Q: The target is adenylate cyclase from Pseudomonadaceae: MQNAVEIQLQLPKPVAEALLTSLREELRQGLQLHWYDDRYRTVPAGLRSGRILTDYPALAGHKRTIGALQAALTAAQ

The starting antibody Fv is: VH: QVQLVQSGAEVKKPGASVKVSCKAFGYSFFYYYMHWVRQAPGQGLEWVGWIDSLDDETNYAQKFQGRVTMTRDTSISTAYMELSRLRSDDTAVYYCARLDLRTLYLGIWGQGTMVTVSS VL: DIQMTQSPSSVSASVGDRVTIACRASESIRIHVNWYQQRPGKAPQLLIYAASTLHSGVPSRFSGSGSGTDFTLTINSLQPEDFATYYCQQLYTTPLTFGGGTKLEIK

Co-folded model of the target and the binder:
Amino acid sequence: MQNAVEIQLQLPKPVAEALLTSLREELRQGLQLHWYDDRYRTVPAGLRSGRILTDYPALAGHKRTIGALQAALTAAQ
Amino acid sequence: QVQLVQSGAEVKKPGASVKVSCKAFGYSFFYYYMHWVRQAPGQGLEWVGWIDSLDDETNYAQKFQGRVTMTRDTSISTAYMELSRLRSDDTAVYYCARLDLRTLYLGIWGQGTMVTVSS
Amino acid sequence: DIQMTQSPSSVSASVGDRVTIACRASESIRIHVNWYQQRPGKAPQLLIYAASTLHSGVPSRFSGSGSGTDFTLTINSLQPEDFATYYCQQLYTTPLTFGGGTKLEIK
């Protein structure tokens, strides 16, 4: 059984959009920081982001939250 | 031990849709890709696509783009593959399989689901 | 898309024989090749990953080698349970293509 934490938030739409933009940039920078590390540079580029995320739970959290925010903003159209 | 159990065989007419399920049993680490692979009778293995267990992002082989949809329901540990606008050359056994992102191998496979498309 | 060309398409051999199966990629995929065994009516089972690493529980009579574009699976001293179909798969880039398969039949 996987332990999970459920979080529910209501954000004003402009705040959610700004957060989404910020999280995307932080994920990009975090992946770039490790992209050419000896541990990761030999992993095929199409799989390398996933491989990095297995070692960096905070970056995985960014990716998951980006997906949730995207879905919520799309549904609010 | 993780085990993947797929839904039962399906018979469909051309133009219909099919949705195959893949339920995971046992404890597993949280981050993997769930792959779907098919095999037409007497033929080899063909990769259909994957779904990312973290955020449900998908990657489909080009020949299935627009006809396949992969989803998950985490509350029941189940992945789904839906294939629409079926035609006779979609007749195959459809497998789910988990890719371990640390070793990059497909180590756990479901038992397969036969989908038959006939008039 | 990377094409994986597997040869031979079938081979007939006897218990105790040594068999070698080849797989060639259309471009360099470094070591990102897996090998699978599939018995009739069953799902594929992983034998080898990263070109040469045996999966847990796979008998030592199986071995894999190669890098770049040319890869081989070798089975030493065939056993009755080894008569099956074998597939290579590249994991270098999507779509994660398979070879056409090699059916190993009893002579």

A: All structures and binding effects here are computed predictions, not experimental measurements.

Q: Numbering each chain sequentially, the first mutant is heavy p.Leu99Phe / light p.Arg30Leu. Heavy Leu99 in CDR-H3 has no steady contact, and light Arg30 in CDR-L1 grazes target Thr42. Would it bind better or worse than the start?

A: Far better, by prediction, so both substitutions carry forward. Heavy Phe99 packs against target Leu47, light Leu30 makes no lasting contact, and heavy Arg102 gains a salt bridge to target Asp55 while nearing target Arg51. The larger ring may cover that leucine better, though neither substitution is isolated.

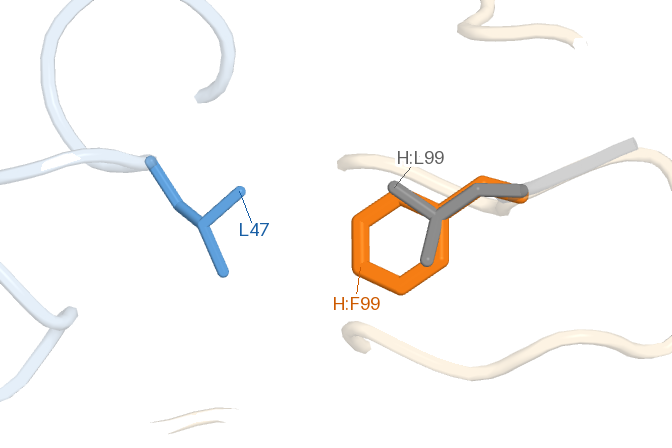
Heavy p.Leu99Phe beside target Leu47, with the old side chain gray, the new one orange and the target blue. Throughout, dashed lines are the polar contacts of just the one model drawn; the text follows the consensus of the predictions, so the two can differ.

Q: Heavy Leu54 in CDR-H2 touches target Ala60, Lys63 and Arg64, and heavy Asp55 pairs with that lysine. Heavy Phe99 covers target Leu47, and light Tyr92 grazes target Pro44. Does heavy p.Leu54Gly/p.Asp55Met/p.Phe99Ile / light p.Tyr92Lys strengthen binding?

A: No, predicted binding weakens greatly, and the mutant is dropped. It cannot be placed reliably on the target. Removing an acid and adding a lysine may suit this basic surface poorly.

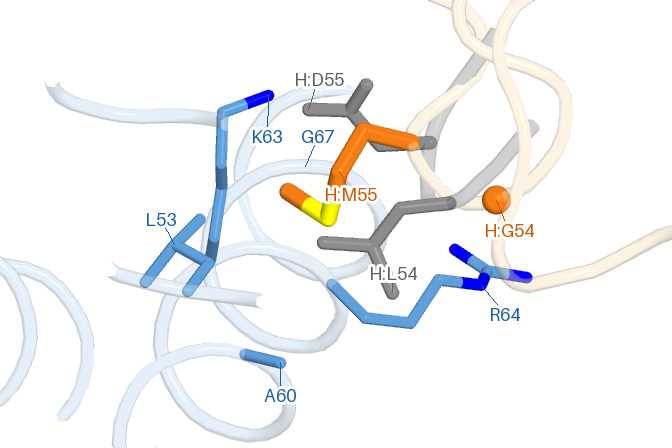
Heavy p.Leu54Gly/p.Asp55Met laid onto the earlier pose, near target Ala60, Lys63 and Arg64.

Q: Next is heavy p.Tyr31Ser/p.Phe99Leu/p.Thr103Arg/p.Leu106Phe. Tyr31 in CDR-H1 rests on target Gly50, Leu53 and Thr54, and Phe99 on target Leu47; the other two lack steady contacts. Stronger or weaker?

A: Much weaker in the model, so it is set aside. Heavy Leu99 still reaches target Leu47, but the other new residues hold nothing, and heavy Trp50 leaves that leucine. Shrinking side chains that touch the target in this pose may be costly.

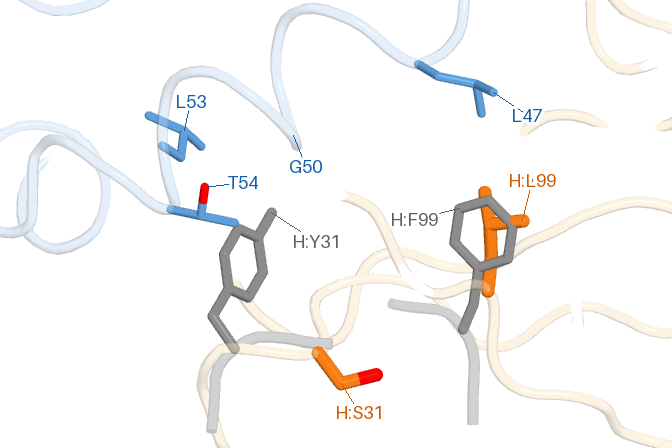
Heavy p.Tyr31Ser/p.Phe99Leu with target Leu47, Gly50, Leu53 and Thr54.

Q: Light Tyr92 in CDR-L3 only brushes target Pro44. Would you expect light p.Tyr92Glu to destabilise the complex?

A: No, the complex is predicted to be stabilised, and Glu92 stays. It too only brushes the proline. Heavy Phe30 gains target Ala4, while heavy Tyr31 and Trp50 lose packing. Local contacts don't explain the gain, though an acid may complement the site's positive charge.

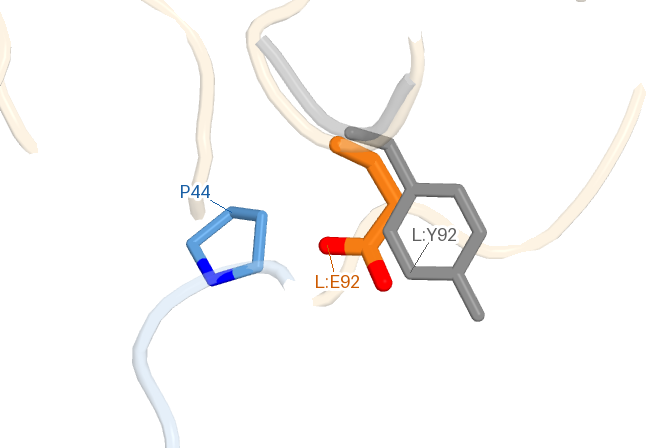
Light p.Tyr92Glu beside target Pro44.

Q: Neither heavy Ser28 in CDR-H1 nor light Leu30 holds the target. Should I worry that heavy p.Ser28Asn / light p.Leu30Arg might wreck binding?

A: No, it is predicted to enhance binding and becomes the best design so far. The restored light Arg30 hydrogen-bonds to the backbone of target Thr42. Heavy Asn28 grazes target Gln2, which gains a backbone hydrogen bond with heavy Thr74. Arginine offers a donor that leucine lacks, but either substitution could be responsible.

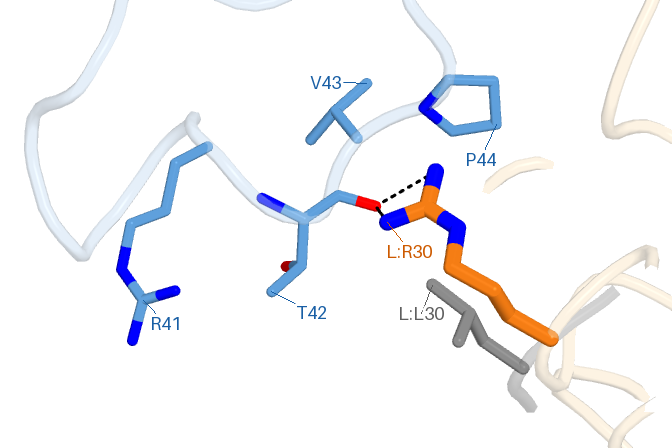
Light p.Leu30Arg with target Arg41, Thr42, Val43 and Pro44.

Q: Heavy Tyr31 now has no steady contact, while heavy Leu101 in CDR-H3 lies against target Gly50 and Thr54. Would heavy p.Tyr31Ala/p.Leu101His bind better or worse?

A: Worse, the model says, so it is not kept. His101 retains both contacts, but heavy Phe30, Asp55 and Thr74 lose target Ala4, Arg64 and Gln2, respectively. Those distant losses may matter; the substituted sites offer no clear explanation.

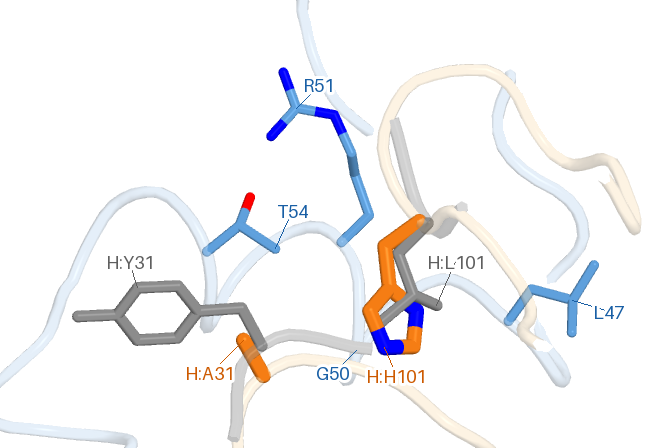
Heavy p.Tyr31Ala/p.Leu101His with target Gly50, Arg51 and Thr54.

Q: Heavy p.Ser53Pro/p.Leu101His replaces the same leucine along with a CDR-H2 serine that has no target partner. Does it bring stronger binding?

A: No, predicted binding about matches the best design so far, which stands. Pro53 has no partner either, and His101 keeps target Gly50 and Thr54. Heavy Phe30 trades the target's N-terminus for target Arg64, and light Leu91 settles on target Leu47. Gains and losses may cancel.

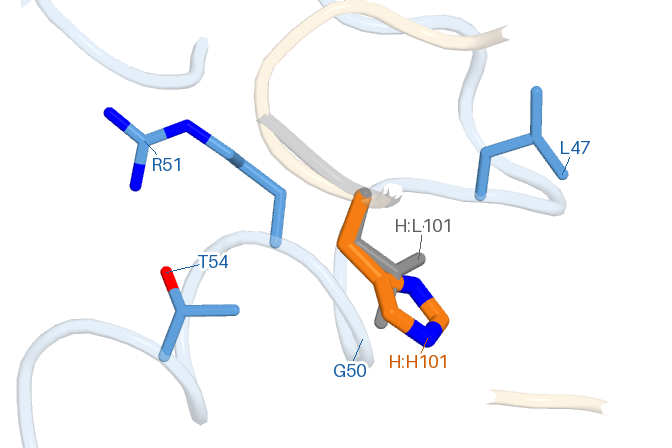
Heavy p.Leu101His with target Leu47, Gly50, Arg51 and Thr54.

Q: Consider heavy p.Asn28Leu/p.Leu104Met / light p.His32Leu/p.Leu91Met. Heavy Asn28 grazes target Gln2, and heavy Leu104 meets target Leu47. Light His32 hydrogen-bonds to target Thr42 and touches target Pro44, while light Leu91 skims target Pro44 and Leu47. Stronger or weaker?

A: Weaker, as computed, and none is retained. Heavy Met104 shifts to target Pro44, and light Leu32 keeps that proline but loses the hydrogen bond, which its side chain cannot form. The other two make only glancing contacts. Lost polar bonds, including heavy Arg102's to target Thr54, may contribute.

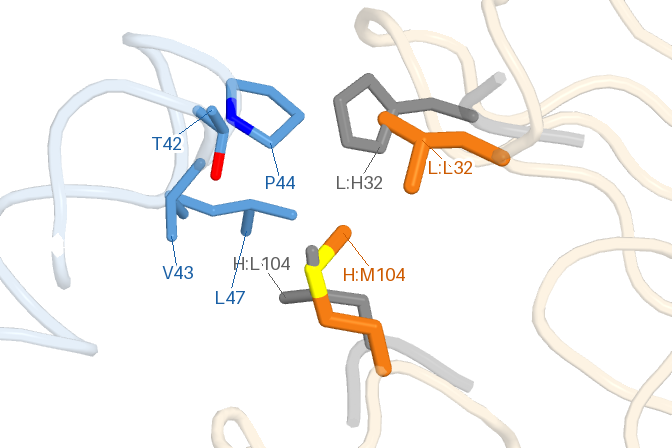
Heavy p.Leu104Met / light p.His32Leu with target Thr42, Pro44 and Leu47.

Q: Heavy Arg102 in CDR-H3 forms a salt bridge with target Asp55, hydrogen-bonds to target Thr54 and lies against the like-charged target Arg51. Would heavy p.Arg102Asp destabilise the complex?

A: Yes, severely in the prediction, so arginine stays. No dependable pose emerges. Aspartate is probably too short for those hydrogen bonds and would face another acid, outweighing any attraction to target Arg51.

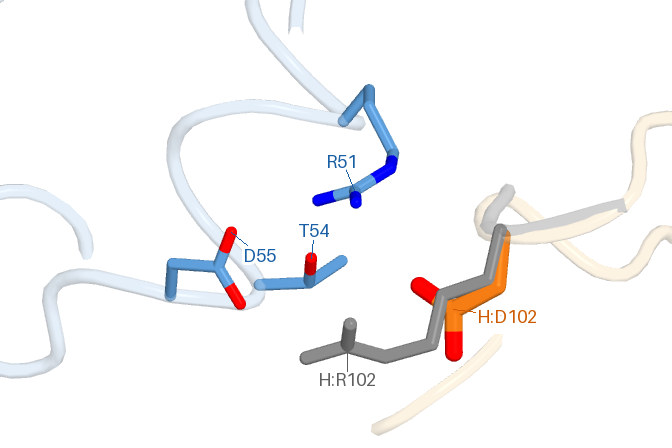
Heavy p.Arg102Asp laid onto the earlier pose, with target Arg51, Thr54 and Asp55.

Q: Heavy Asp55 pairs with target Lys63 and touches target Arg64, and heavy Phe99 covers target Leu47. I'm worried heavy p.Asp55Glu/p.Phe99Met might ruin binding. Should I be?

A: Yes, binding is predicted to worsen greatly, and both are discarded. Glu55 keeps the salt bridge but touches target Gly67 instead of Arg64, while Met99 only skims the leucine. Losing the ring, lengthening the acid, or both could spoil the fit.

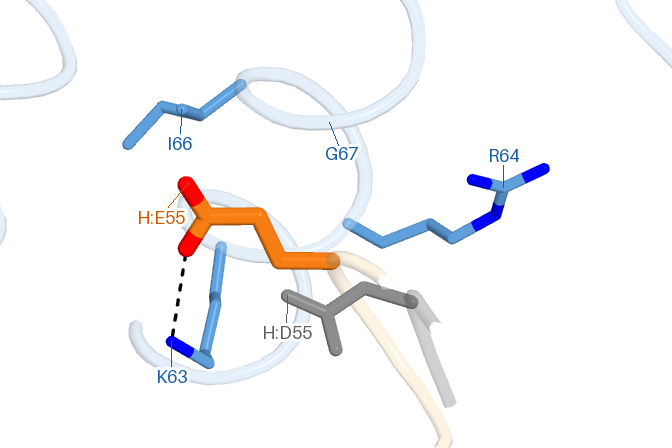
Heavy p.Asp55Glu with target Lys63, Arg64 and Gly67.

Q: Take heavy p.Ser53Pro/p.Leu54Ala/p.Leu101His/p.Thr103Arg. Leu54 touches target Ala60 and Arg64, with a backbone hydrogen bond to the latter, and Leu101 meets target Gly50 and Thr54. The others lack partners. Better or worse?

A: Better in the model, and all four carry forward. Ala54 packs against target Lys63 and His101 against target Gly50, while Pro53 and Arg103 make no steady contact. Heavy Phe30 gains target Arg64, and light Leu91 gains target Leu47. Since heavy p.Ser53Pro/p.Leu101His alone is about neutral, the gain seems to need Ala54, Arg103 or both.

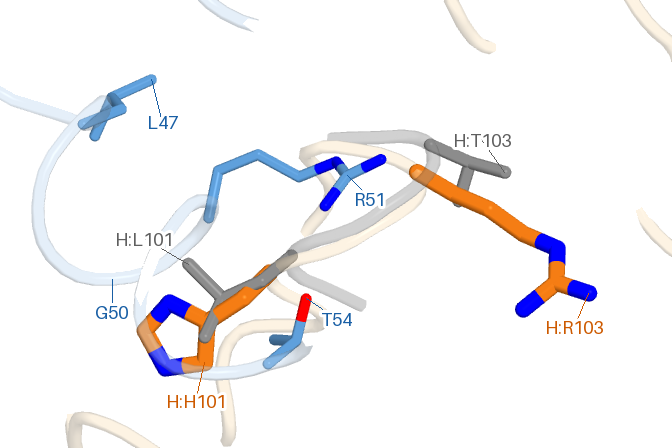
Heavy p.Leu101His/p.Thr103Arg with target Gly50, Arg51 and Thr54.

Q: Heavy Met34 in CDR-H1 and light Ile31 in CDR-L1 do not engage the target. Does heavy p.Met34Ile / light p.Ile31Phe strengthen binding?

A: No, modelled binding is about level, and neither is adopted. The replacements also stay off the target, which probably explains it.

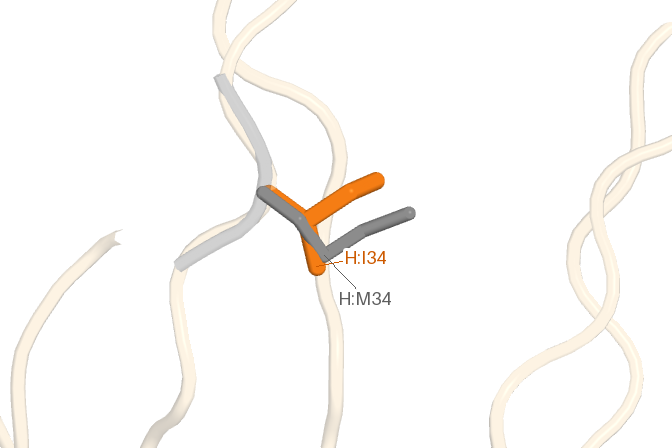
Heavy p.Met34Ile, with no target residue near enough to draw.

Q: Heavy Asp56 in CDR-H2 has no lasting contact. Pick the word for heavy p.Asp56Gly: stronger or weaker?

A: Neither; predicted binding is about equal, so Asp56 remains. Glycine makes no contact either. Unlike the neighbouring acids, this one has no salt bridge with the target to lose, so it appears dispensable.

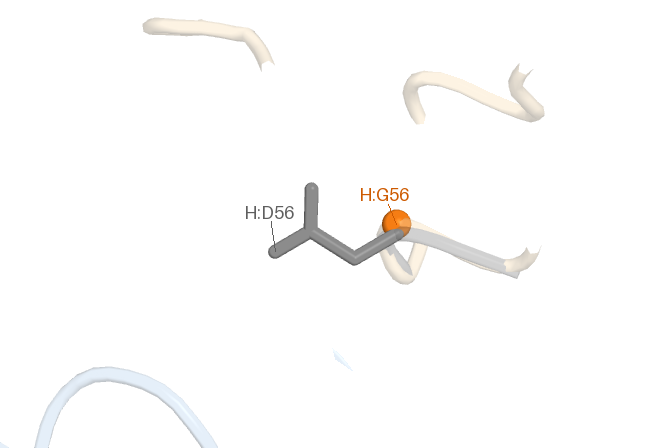
Heavy p.Asp56Gly, with no target residue within drawing range.

Q: Heavy p.Tyr31Ala / light p.Ile29Val/p.Thr53Lys/p.Thr94Ser alters CDR-H1 and all three light loops, at residues without steady contacts. Would you expect it to destabilise the complex?

A: No, stabilisation is predicted, making this the best design so far. None of the new residues holds the target, but heavy Ala54 moves from target Lys63 to Arg64 and gains a backbone hydrogen bond. The benefit may be indirect and cannot be assigned to one substitution.

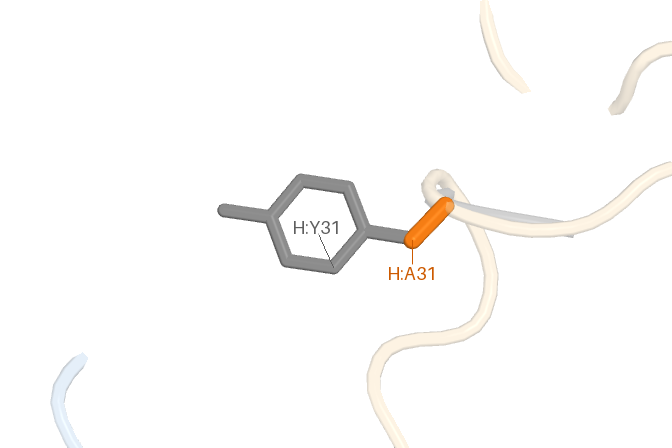
Heavy p.Tyr31Ala, with no target residue close enough to show.

Q: Heavy Asn28 now rests on target Met1. Heavy Asp55 pairs with target Lys63 and has a backbone hydrogen bond with target Gln70. Should heavy p.Asn28Tyr/p.Asp55Glu worry me?

A: Yes, binding is predicted to worsen, so it is dropped. Tyr28 meets target Gln2. Glu55 keeps the salt bridge but loses the hydrogen bond, and heavy Ala54 loses its own to target Arg64. Glutamate may be too long here, though it never appears alone.

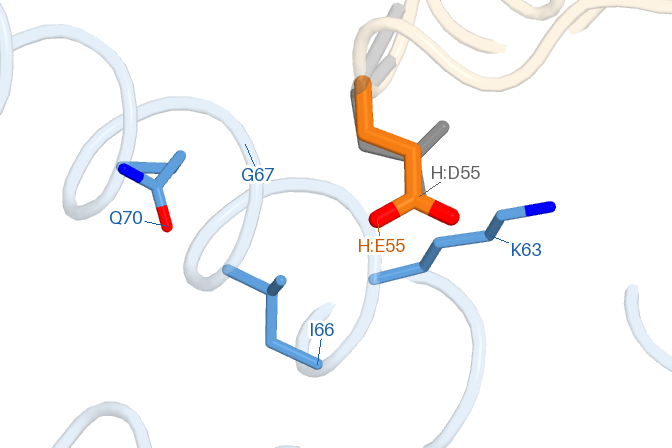
Heavy p.Asp55Glu with target Lys63, Gly67 and Gln70.

Q: Heavy Phe29 in CDR-H1 has no target partner. Would heavy p.Phe29Val bind better or worse?

A: Neither; the prediction is about the same, and Phe29 stays. Valine also makes no contact, suggesting that the interface does not rely on this ring.

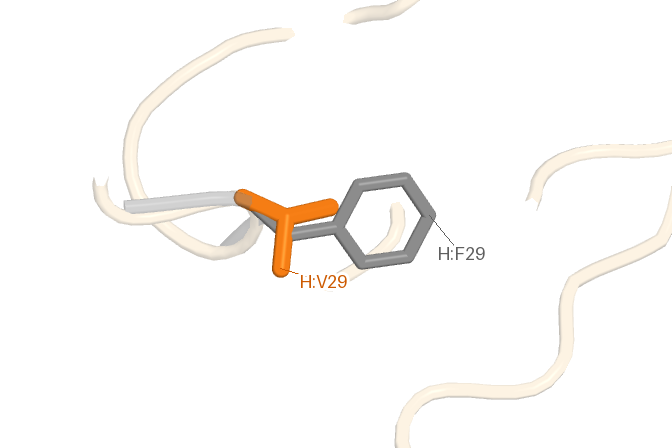
Heavy p.Phe29Val, with no target residue near enough to draw.

Q: Heavy Leu106 in CDR-H3 and light Ser52 in CDR-L2 lack steady contacts. Does heavy p.Leu106Phe / light p.Ser52Asp bring stronger binding?

A: No, computed binding is roughly unchanged, and neither is kept. Both new residues stay off the target. Elsewhere, heavy Tyr33 gains target Gly50 and heavy Arg102 a backbone hydrogen bond with target Arg51, apparently without net benefit.

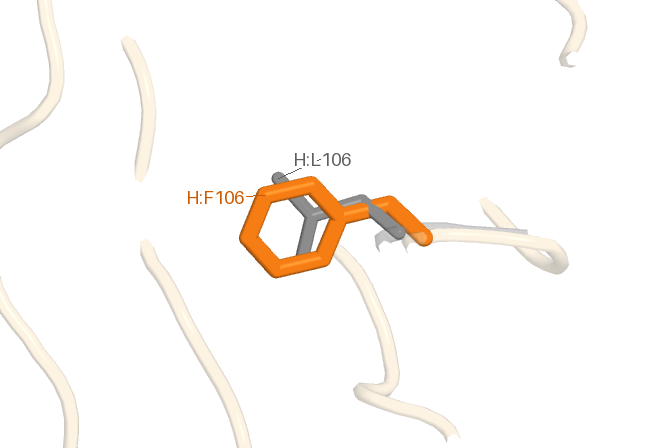
Heavy p.Leu106Phe, with no target residue within drawing range.

Q: Heavy Arg102 bonds with target Thr54 and Asp55. Light His32 holds target Thr42 and Pro44, light Leu91 meets target Leu47, and light Glu92 brushes the proline. Is heavy p.Arg102Trp / light p.His32Ile/p.Leu91Ile/p.Glu92Phe stronger or weaker?

A: Far weaker by prediction, with no reliable pose, so it is rejected. These hydrophobic replacements probably cannot make up for the salt bridge and hydrogen bonds, in line with the earlier mutants at heavy 102 and light 32.

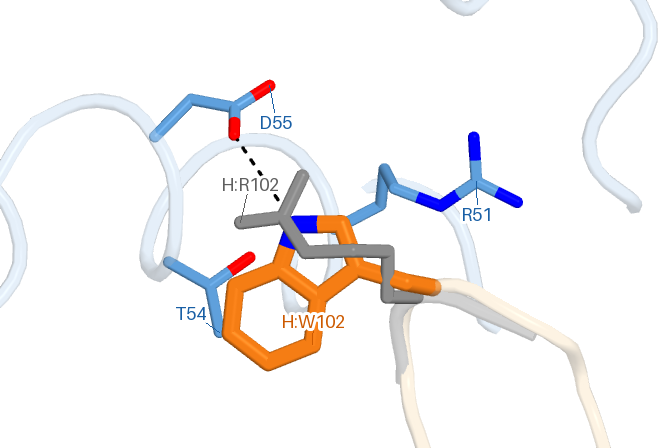
Heavy p.Arg102Trp with target Arg51, Thr54 and Asp55.

Q: Which design is best overall?

A: It carries heavy p.Ser28Asn/p.Tyr31Ala/p.Ser53Pro/p.Leu54Ala/p.Leu99Phe/p.Leu101His/p.Thr103Arg / light p.Ile29Val/p.Thr53Lys/p.Tyr92Glu/p.Thr94Ser and is predicted to bind far better than the start: VH: QVQLVQSGAEVKKPGASVKVSCKAFGYNFFAYYMHWVRQAPGQGLEWVGWIDPADDETNYAQKFQGRVTMTRDTSISTAYMELSRLRSDDTAVYYCARFDHRRLYLGIWGQGTMVTVSS VL: DIQMTQSPSSVSASVGDRVTIACRASESVRIHVNWYQQRPGKAPQLLIYAASKLHSGVPSRFSGSGSGTDFTLTINSLQPEDFATYYCQQLETSPLTFGGGTKLEIK

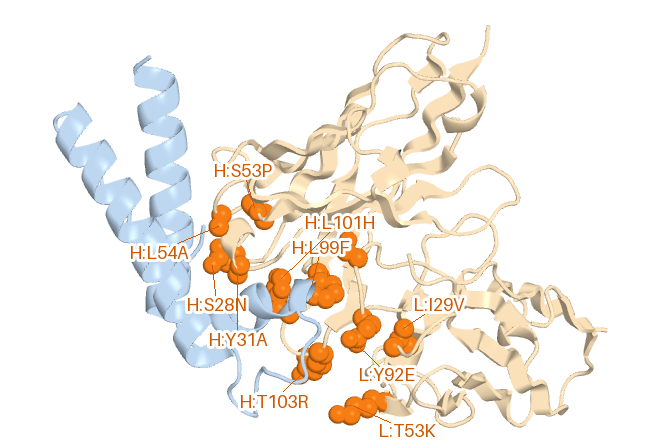
The whole final complex, with the target pale blue, the binder pale orange and side chains that differ from the start as orange spheres.

Q: What does this target want from a binder?

A: The predictions favor arginine at heavy 102, bonding with target Thr54 and Asp55. They also favor hydrophobic cover for target Leu47 from heavy Phe99, heavy Leu104 and light Leu91. Every mutant replacing that phenylalanine fares far worse, though always alongside other substitutions.

Target Lys63 is met by the acids heavy Asp52, Asp55 and Glu57, with the shorter aspartate apparently preferred at 55. Nearby, heavy Phe30 and Ala54 pack against target Arg64. Light Arg30 and His32 supply hydrogen bonds to the backbone of target Thr42, and glutamate is favored over tyrosine at light 92 despite little contact.

The predictions argue against reversing the charge at heavy 102, trading polar anchors for hydrophobic side chains, or giving up the ring at heavy 99. Substitutions away from the target are often neutral, but some combinations help, so each needs judging in the design that carries it.